Interviewer: What chemical problem does this site on PTS sugar transporter subunit IIB, from Bacillota, pose?

Designer: Its last helix mixes greasy leucines with glutamines and acidic residues, so a binder must cover nonpolar surface while satisfying the polar groups beside it.

Interviewer: The target is: MNILLCCSAGMSTSLLVSKMKRCAAEQKLDYHIWAVPIDAVSREINNADVLLLGPQVRYMFNEFKNLGEEKGVPVIVIDTVQYGKMNGREVLLTAEQLYQDK

The starting antibody Fv is: VH: EVQLVQSGAEVKKPGASVKVSCKASGDTYTVQFIHWVRQAPGQGLEWIGYIPTGLGITTYRRKFQGRVTMTADTSTSTVYMELSSLRSEDTAVYYCARYKLRGLIVGFAYWGQGTLVTVSS VL: DVQVTQSPSSLSASVGDRVTITCRSSQSLVYRDGKNRLSWYLHKPGKAPQLLIYEASNRFSGVPDRFSGSGSGTDFTLTISSLQPEDFATYYCQQFRYSPKTFGQGTKVEIK

Predicted complex (target, then binder):
């Protein structure tokens, strides 16, 4: 599964992606997980199975939802509390549910 | 303990709309994918679609596309399913359901108690 | 849509009988992890369905060991080794490999 994140730039996004990768590795899941800024989403979504939006880019949800519908890529906003805790397990679980139910 | 609690039974006339609620409680997960399933009298179970309790994409089975609208209130972990242009064939018990999230099980481990919707002239 | 078809549609049985229900999918239900995306439910009138078996063969928490599931790919079986009074119900299989998440038509198990 290819999991694309779009968050504001910074160390918080890198840490969240790292925790998600660690959780996937512990479960022996071969997931591809990466994050891009807003202006790269339209290009990078072509390689994604799911798109997760950080809470700080929530205002882009309708635009990226429409792009996702065009590309067959489901989109969700990461829960603010789970993002703040850097809860890689719950964010990964959100991506898994989104992919499984697509 | 996870619980899904649904709104009460409804009686509607053909052409009306109905809105059924499903409130999730009992675990610490803030985003849950709530599926809707119905059973008409004498019929089997029929999957309708799903909605996350967060801000995300809803998915509807094609036969319901255009008549069903699902919405969520993330602050209360409550989802709603609205079915419009009701017909007698829409008379059914409507269930919400979800997966077990701690140790993910892909299968409906948790179900609401059901909501009877009766559509009659 | 992926169709799942149960057999039989109904059966009559006595307490203590061995009951076997089959579920056949129009496409393989094997997921990328090598596991089958098939579940079995028990459903009684006036109650919500109850999950019995997930991933074709795994018993859900609290489900008695007289219930077992088997099969892979397109052909699956639910077995009740010794039917109890509380087991008279309708049983459904459901596939989760593809959208929409389709159910079998049901198998009603009635007291003889």
């Amino acid at each position: 599964m290819n999991i694309l994140l779009c968050c504001s730039a910074g160390m918080s996004t890198s840490l969240l992606v790292s925790k998600m990768k660690r959780c996937a590795a512990e479960q022996k899941l071969d997931y591809h997980i990466w994050a891009v800024p807003i202006d790269a989403v339209s290009r990078e979504i072509n390689n994604a199975d799911v798109l997760l939006l950080g809470p700080q880019v929530r205002y882009m949800f309708n635009e990226f939802k429409n792009l996702g519908e065009e590309k067959g890529v489901p989109v969700i906003v990461i829960d603010t509390v789970q993002y703040g805790k850097m809860n890689g397990r719950e964010v990964l679980l959100t991506a898994e549910q989104l992919y499984q139910d697509k | 303990e996870v619980q899904l609690v649904q709104s009460g039974a409804e009686v509607k006339k053909p052409g009306a709309s109905v809105k059924v609620s499903c409130k999730a409680s009992g675990d610490t997960y803030t985003v849950q994918f709530i599926h809707w399933v119905r059973q008409a009298p004498g019929q089997g179970l029929e999957w309708i679609g799903y909605i996350p309790t967060g801000l995300g994409i809803t998915t509807y089975r094609r036969k319901f596309q255009g008549r069903v609208t699902m919405t969520a209130d993330t602050s209360t972990s409550t989802v709603y399913m609205e079915l419009s242009s009701l017909r007698s064939e829409d008379t059914a018990v409507y269930y919400c359901a979800r997966y077990k999230l701690r140790g993910l099980i892909v299968g409906f481990a948790y179900w609401g108690q059901g909501t009877l919707v009766t559509v009659s002239s | 849509d992926v169709q799942v078809t149960q057999s039989p549609s109904s059966l009559s049985a006595s307490v203590g009988d061995r009951v076997t229900i089959t579920c056949r999918s129009s496409q393989s239900l094997v997921y990328r992890d090598g596991k089958n995306r098939l579940s079995w439910y028990l459903h009684k009138p006036g109650k919500a369905p109850q999950l019995l078996i997930y991933e074709a063969s795994n018993r859900f928490s609290g489900v008695p060991d007289r219930f077992s599931g088997s099969g892979s790919g397109t052909d699956f079986t639910l077995t009740i080794s010794s039917l109890q009074p509380e087991d008279f119900a309708t049983y459904y299989c459901q596939q989760f490999r593809y959208s929409p998440k389709t159910f079998g038509q049901g198998t009603k198990v009635e007291i003889k």

How should we read the comparisons?

Designer: All structures and binding changes are computed, with no measurement to confirm them. Each variant is compared with the template, the best design so far. Numbering is sequential along each chain; binder residues carry VH or VL, and the rest are the target's.

Interviewer: Take leucine, asparagine, valine and valine in place of VH Val31, Phe33, Tyr50 and Ile57. The first only grazes the target; the others meet its Gln97 and Leu98, Asp101, and Lys65 and Pro74, respectively. Does this weaken or strengthen association?

Designer: Weakens it, the prediction says, leaving no reliable pose. Losing two contacting rings may matter, but the edits cannot be separated.

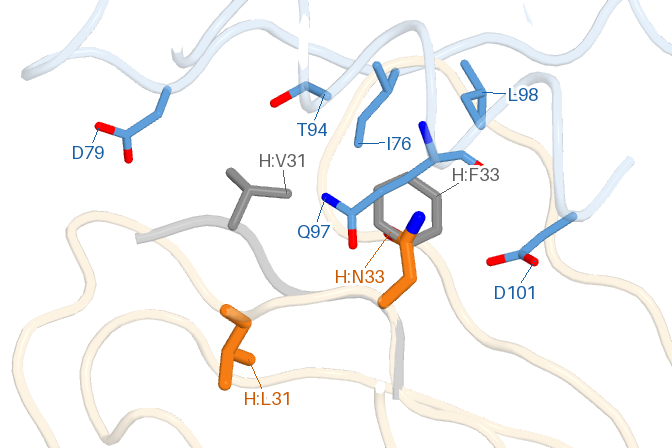
VH Asn33 and Leu31 overlaid on the template pose near target Gln97 and Leu98, with old side chains gray, new ones orange and target residues blue. Throughout, dashed lines are the polar contacts of just the one model drawn; only those that persist from model to model count as bonds in the text.

Interviewer: Consider leucine in place of VH Tyr99, with histidine, serine and arginine in place of VL Tyr31, Phe96 and Lys101. The originals gather around target Tyr99, Gln100 and Asp101. A gain or a loss?

Designer: A predicted loss, with placement uncertain. One possible cost is that leucine cannot keep the hydrogen bond to target Asp101.

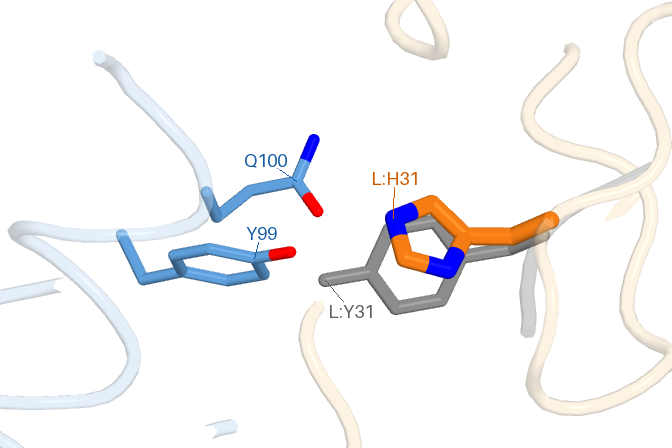
VL His31 overlaid on the template pose beside target Tyr99 and Gln100.

Interviewer: VH Thr28 brushes target Glu90, and VH Phe33 rests against Gln97 and Leu98. Do asparagine and tyrosine in their places make the binder stickier?

Designer: No, less sticky as modelled, with no dependable structure. The added hydroxyl may fit poorly, though the asparagine could also contribute.

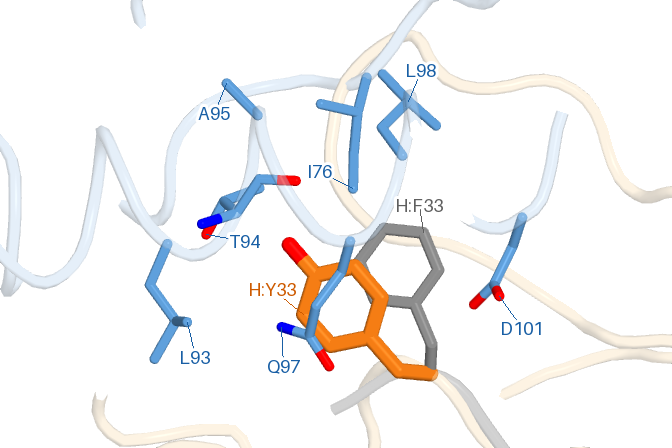
VH Tyr33 overlaid on the template pose near target Gln97 and Leu98.

Interviewer: Now isoleucine in place of VH Pro52, with lysine, serine and serine in place of VL Arg32, Asp33 and Phe96. Proline contacts target Ile76, arginine meets Met1 and Tyr99, aspartate has no steady partner, and phenylalanine skims Gln100. How would you describe the impact?

Designer: Positive in the prediction, so all four enter the template. The pose shifts, and VL Lys32 lies against target Val73 and hydrogen-bonds to the backbone of Ile45, Asn46 and Ala48. Its amine plausibly suits those carbonyls, but no edit earns sole credit.

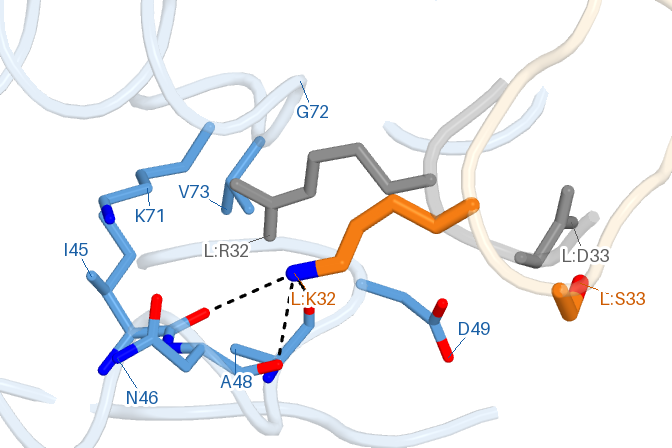
VL Lys32 and Ser33 near target Ile45, Asn46, Ala48 and Val73, with the old binder overlaid on the new pose.

Interviewer: VH Tyr99 hydrogen-bonds to target Gln100 and Asp101 and presses against both. Briefly: isoleucine in its place, and binding?

Designer: Greatly impairs predicted binding, and the pose is unresolved. Isoleucine probably lacks the ring's reach and has no hydroxyl.

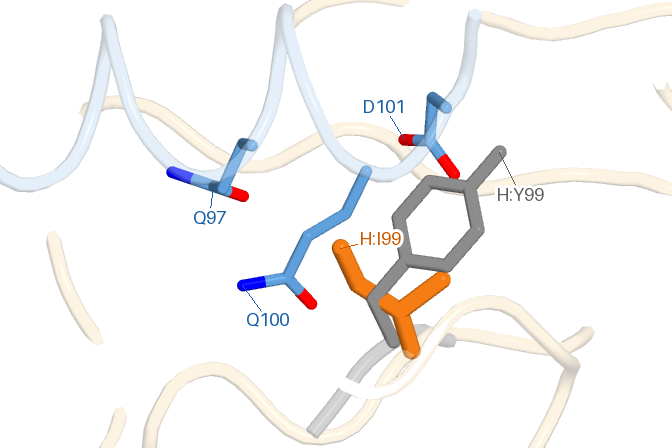
Isoleucine in place of VH Tyr99, near target Gln100 and Asp101.

Interviewer: VH Leu101 touches target Gln97, while VL Tyr31 bonds to the Gly72 backbone and contacts Lys102. Which direction does affinity move with tyrosine and phenylalanine in their respective places?

Designer: Steeply downward, as computed, without a trustworthy pose. Crowding at the helix or the missing VL hydroxyl could be responsible.

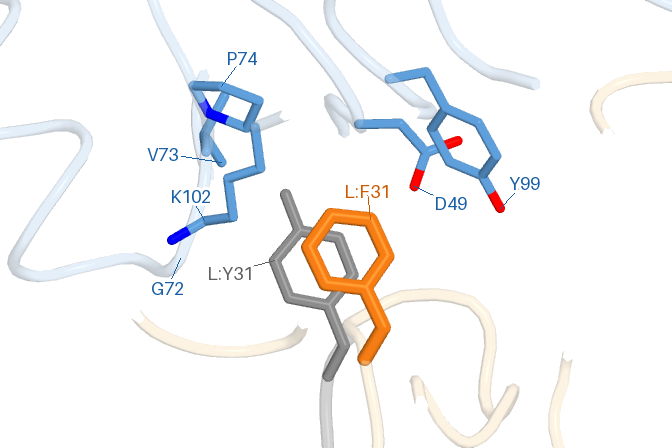
Phenylalanine in place of VL Tyr31, near target Gly72 and Lys102.

Interviewer: Does asparagine in place of VL Lys32, which holds the target backbone around Ala48, weaken or strengthen association?

Designer: Weakens it in the model. Asparagine only skims Asp49 and Gly72, and is probably too short to reach lysine's partners.

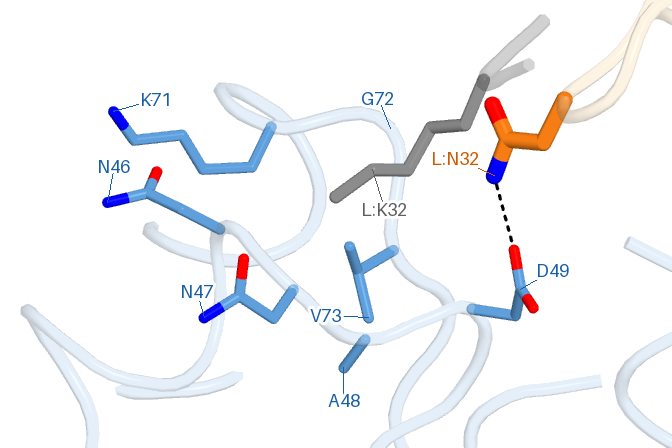
Asparagine in place of VL Lys32, near target Ala48, Asp49 and Gly72.

Interviewer: Would valine in place of VH Leu101, which leans on target Gln97, be a gain or a loss?

Designer: A large predicted gain, and it joins the template. Valine nestles against Leu93, Glu96 and Gln97, while VH Tyr50 gains a hydrogen bond to Asp101. The compact branch seems to fit between helical turns.

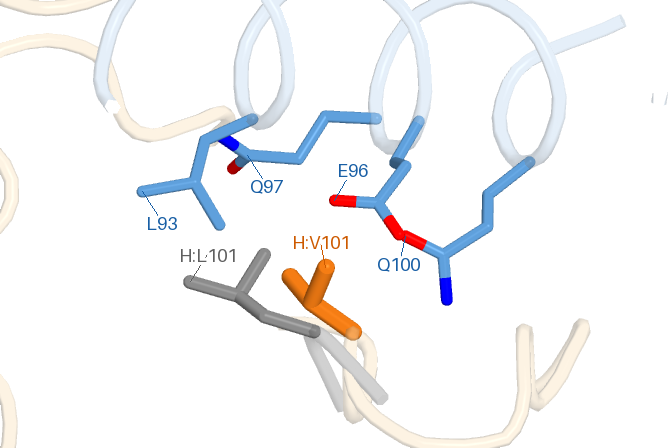
Valine in place of VH Leu101, beside target Leu93, Glu96 and Gln97.

Interviewer: VL Lys32 bonds to target Ala48, and VL Ser96 lightly touches Asp101 and Lys102. Is the binder stickier with serine and aspartate in their respective places?

Designer: No, far less sticky by prediction, with no settled pose. Serine may fall short of the loop, and aspartate may repel Asp101.

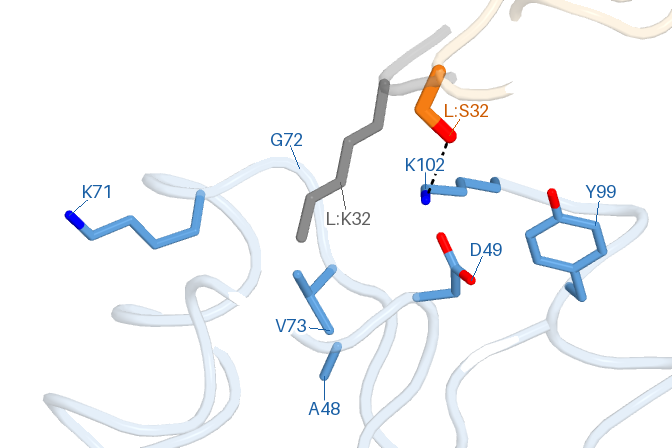
Serine in place of VL Lys32, near target Ala48 and Val73.

Interviewer: What is the impact of leucines in place of VH Tyr99, against target Gln100, and VL Lys32, against Ala48 and Val73?

Designer: Strongly negative, most likely, though the model cannot place this variant. Both positions lose hydrogen-bonding groups, which may explain it.

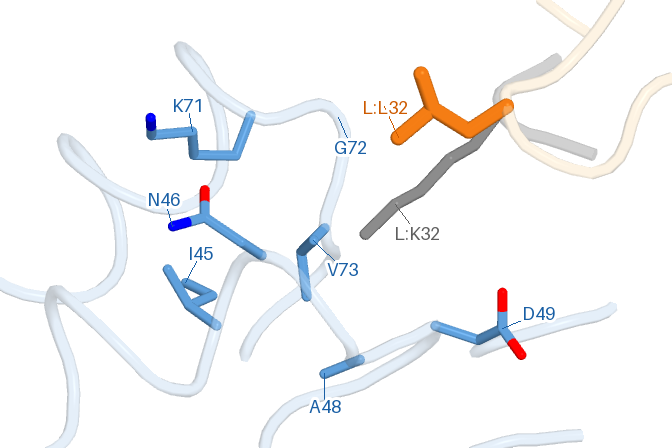
Leucine in place of VL Lys32, near target Ala48 and Val73.

Interviewer: The VH Ile105 backbone bonds to target Gln100, and VL Arg37 to the backbone of Tyr99 and Lys102. Briefly: methionine and aspartate in their places?

Designer: That severely impairs modelled binding. Methionine keeps the backbone bond and aspartate forms a salt bridge with Lys102, but arginine's bonds vanish, and VH Tyr50 and VL Lys101 lose links to Asp101. One new charge pair apparently cannot replace that network.

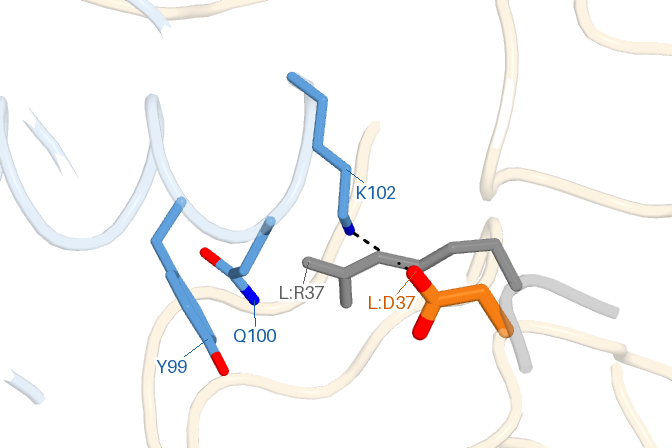
Aspartate in place of VL Arg37, near target Tyr99 and Lys102.

Interviewer: Take valine, valine and aspartate in place of VH Tyr29, Ile57 and Ile105, plus arginine in place of VL Lys101. In order, the originals contact target Leu93, graze Ile76, bond to Gln100 and pair with Asp101. Where does affinity move?

Designer: Far downward in the prediction. With four edits and no credible pose, the cause stays open.

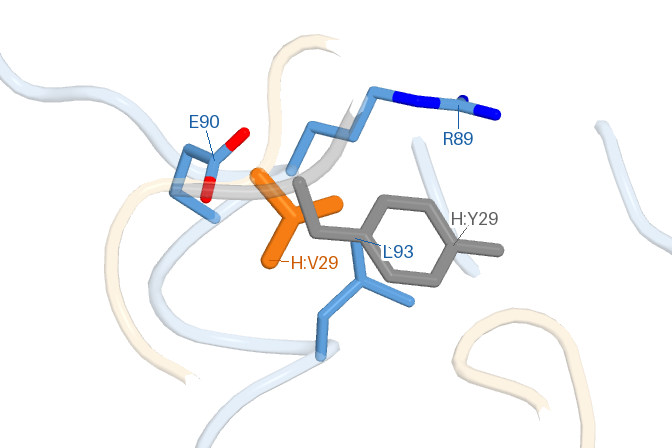
Valine in place of VH Tyr29, near target Glu90 and Leu93.

Interviewer: Next is asparagine in place of VH Thr30, whose backbone bonds to target Glu90, and tryptophan in place of VL Arg37, which grips the target's tail. Weaker or stronger association?

Designer: Much weaker, as computed. The Glu90 bond survives, and tryptophan lies against Gln100 and Lys102 without arginine's hydrogen bonds. Bulk seems a poor substitute, although that edit is not isolated.

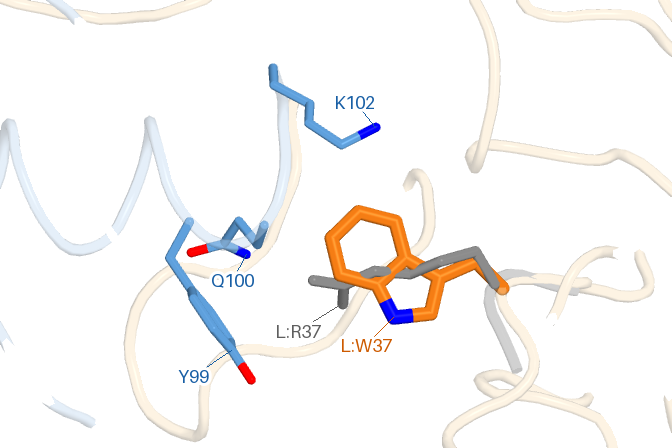
Tryptophan in place of VL Arg37, near target Gln100 and Lys102.

Interviewer: Consider leucine, lysine, arginine and tryptophan in place of VH Tyr29, Thr30, Gly54 and Leu104. These respectively meet target Leu93, bond to Glu90, brush Asp79, and cover Glu96 and Tyr99. Gain or loss?

Designer: A heavy predicted loss. Arginine forms a salt bridge with Asp79, and tryptophan spreads over target Met1, Tyr31 and Tyr99, so the new contacts do not explain it.

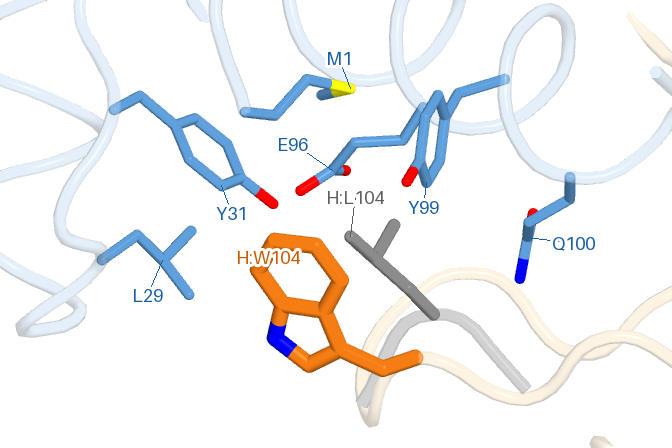
Tryptophan in place of VH Leu104, near target Met1, Tyr31 and Tyr99.

Interviewer: Does glycine in place of VH Ile105, with its backbone bond to target Gln100, make the binder stickier?

Designer: No, far less sticky in the model. That bond disappears, and VH Leu104 leaves target Tyr99. Glycine's flexibility may loosen the loop.

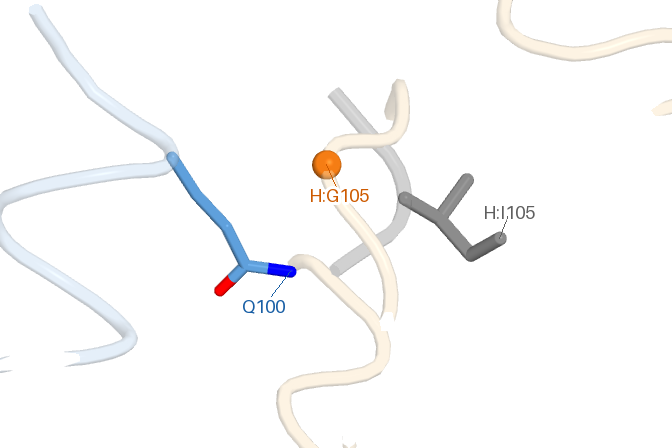
Glycine in place of VH Ile105, beside target Gln100.

Interviewer: How would you describe the impact of lysine in place of VH Phe33, which covers target Gln97, Leu98 and Asp101?

Designer: Expected to be very negative, with no clear pose. A flexible, charged chain probably cannot replace a ring against Leu98.

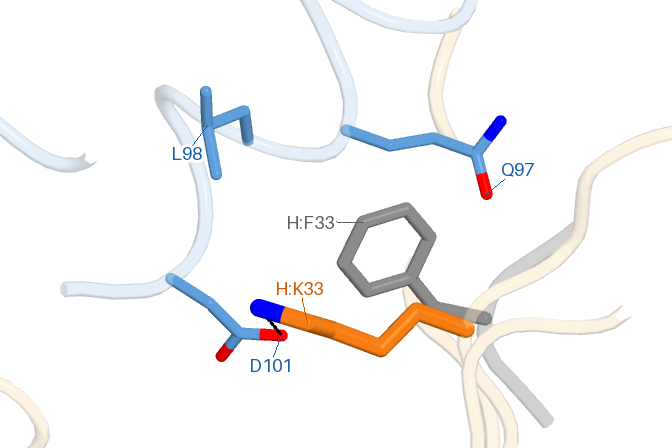
Lysine in place of VH Phe33, near target Gln97, Leu98 and Asp101.

Interviewer: Briefly: phenylalanine in place of VH Tyr29, against target Leu93, and aspartate in place of VL Ser33, just touching target Tyr99?

Designer: That improves predicted binding, and both are kept. The ring still covers Leu93, aspartate hydrogen-bonds to target Tyr99, and VL Lys32 adds a bond to Gly72. Those polar contacts may help, but either edit could be responsible.

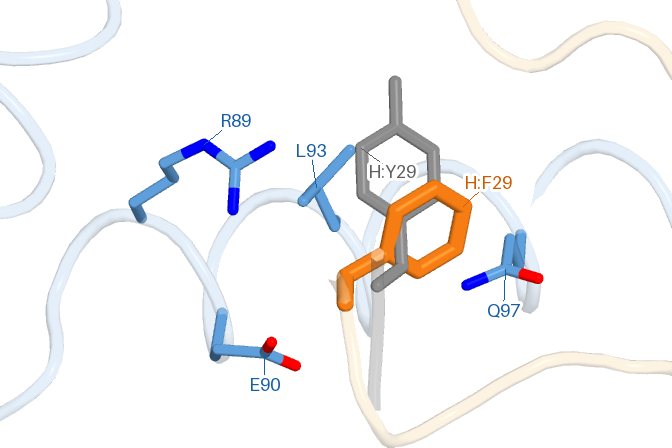
Phenylalanine in place of VH Tyr29, near target Glu90 and Leu93.

Interviewer: Which design comes out best overall?

Designer: That last variant, predicted to bind far better than the start: VH: EVQLVQSGAEVKKPGASVKVSCKASGDTFTVQFIHWVRQAPGQGLEWIGYIITGLGITTYRRKFQGRVTMTADTSTSTVYMELSSLRSEDTAVYYCARYKVRGLIVGFAYWGQGTLVTVSS VL: DVQVTQSPSSLSASVGDRVTITCRSSQSLVYKDGKNRLSWYLHKPGKAPQLLIYEASNRFSGVPDRFSGSGSGTDFTLTISSLQPEDFATYYCQQSRYSPKTFGQGTKVEIK

It carries VH Phe29, Ile52 and Val101 with VL Lys32 and Ser96, while VL Asp33 is back as it began.

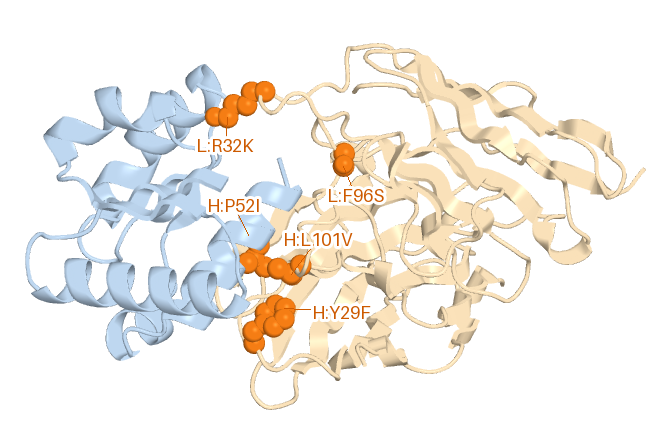
The final complex, with the target pale blue, the binder pale orange and side chains differing from the start as orange spheres.

Interviewer: So what does this target want from a binder?

Designer: Along its helix, the predictions favor phenylalanines at VH 29 and 33, compact valine at VH 101, and tyrosines at VH 50 and 99 against Asp101 and Gln100. VH Ile105 should keep its backbone bond to Gln100. For the target's exposed backbone and tail, they favor long, positive hydrogen-bond donors at VL 32, 37 and 101, supported by VL Tyr31 and Asp33. They disfavor lysine at VH 33, aliphatic replacements at VH 99, glycine at VH 105 and shorter chains at VL 32. Extra bulk or a new salt bridge does not ensure a predicted gain.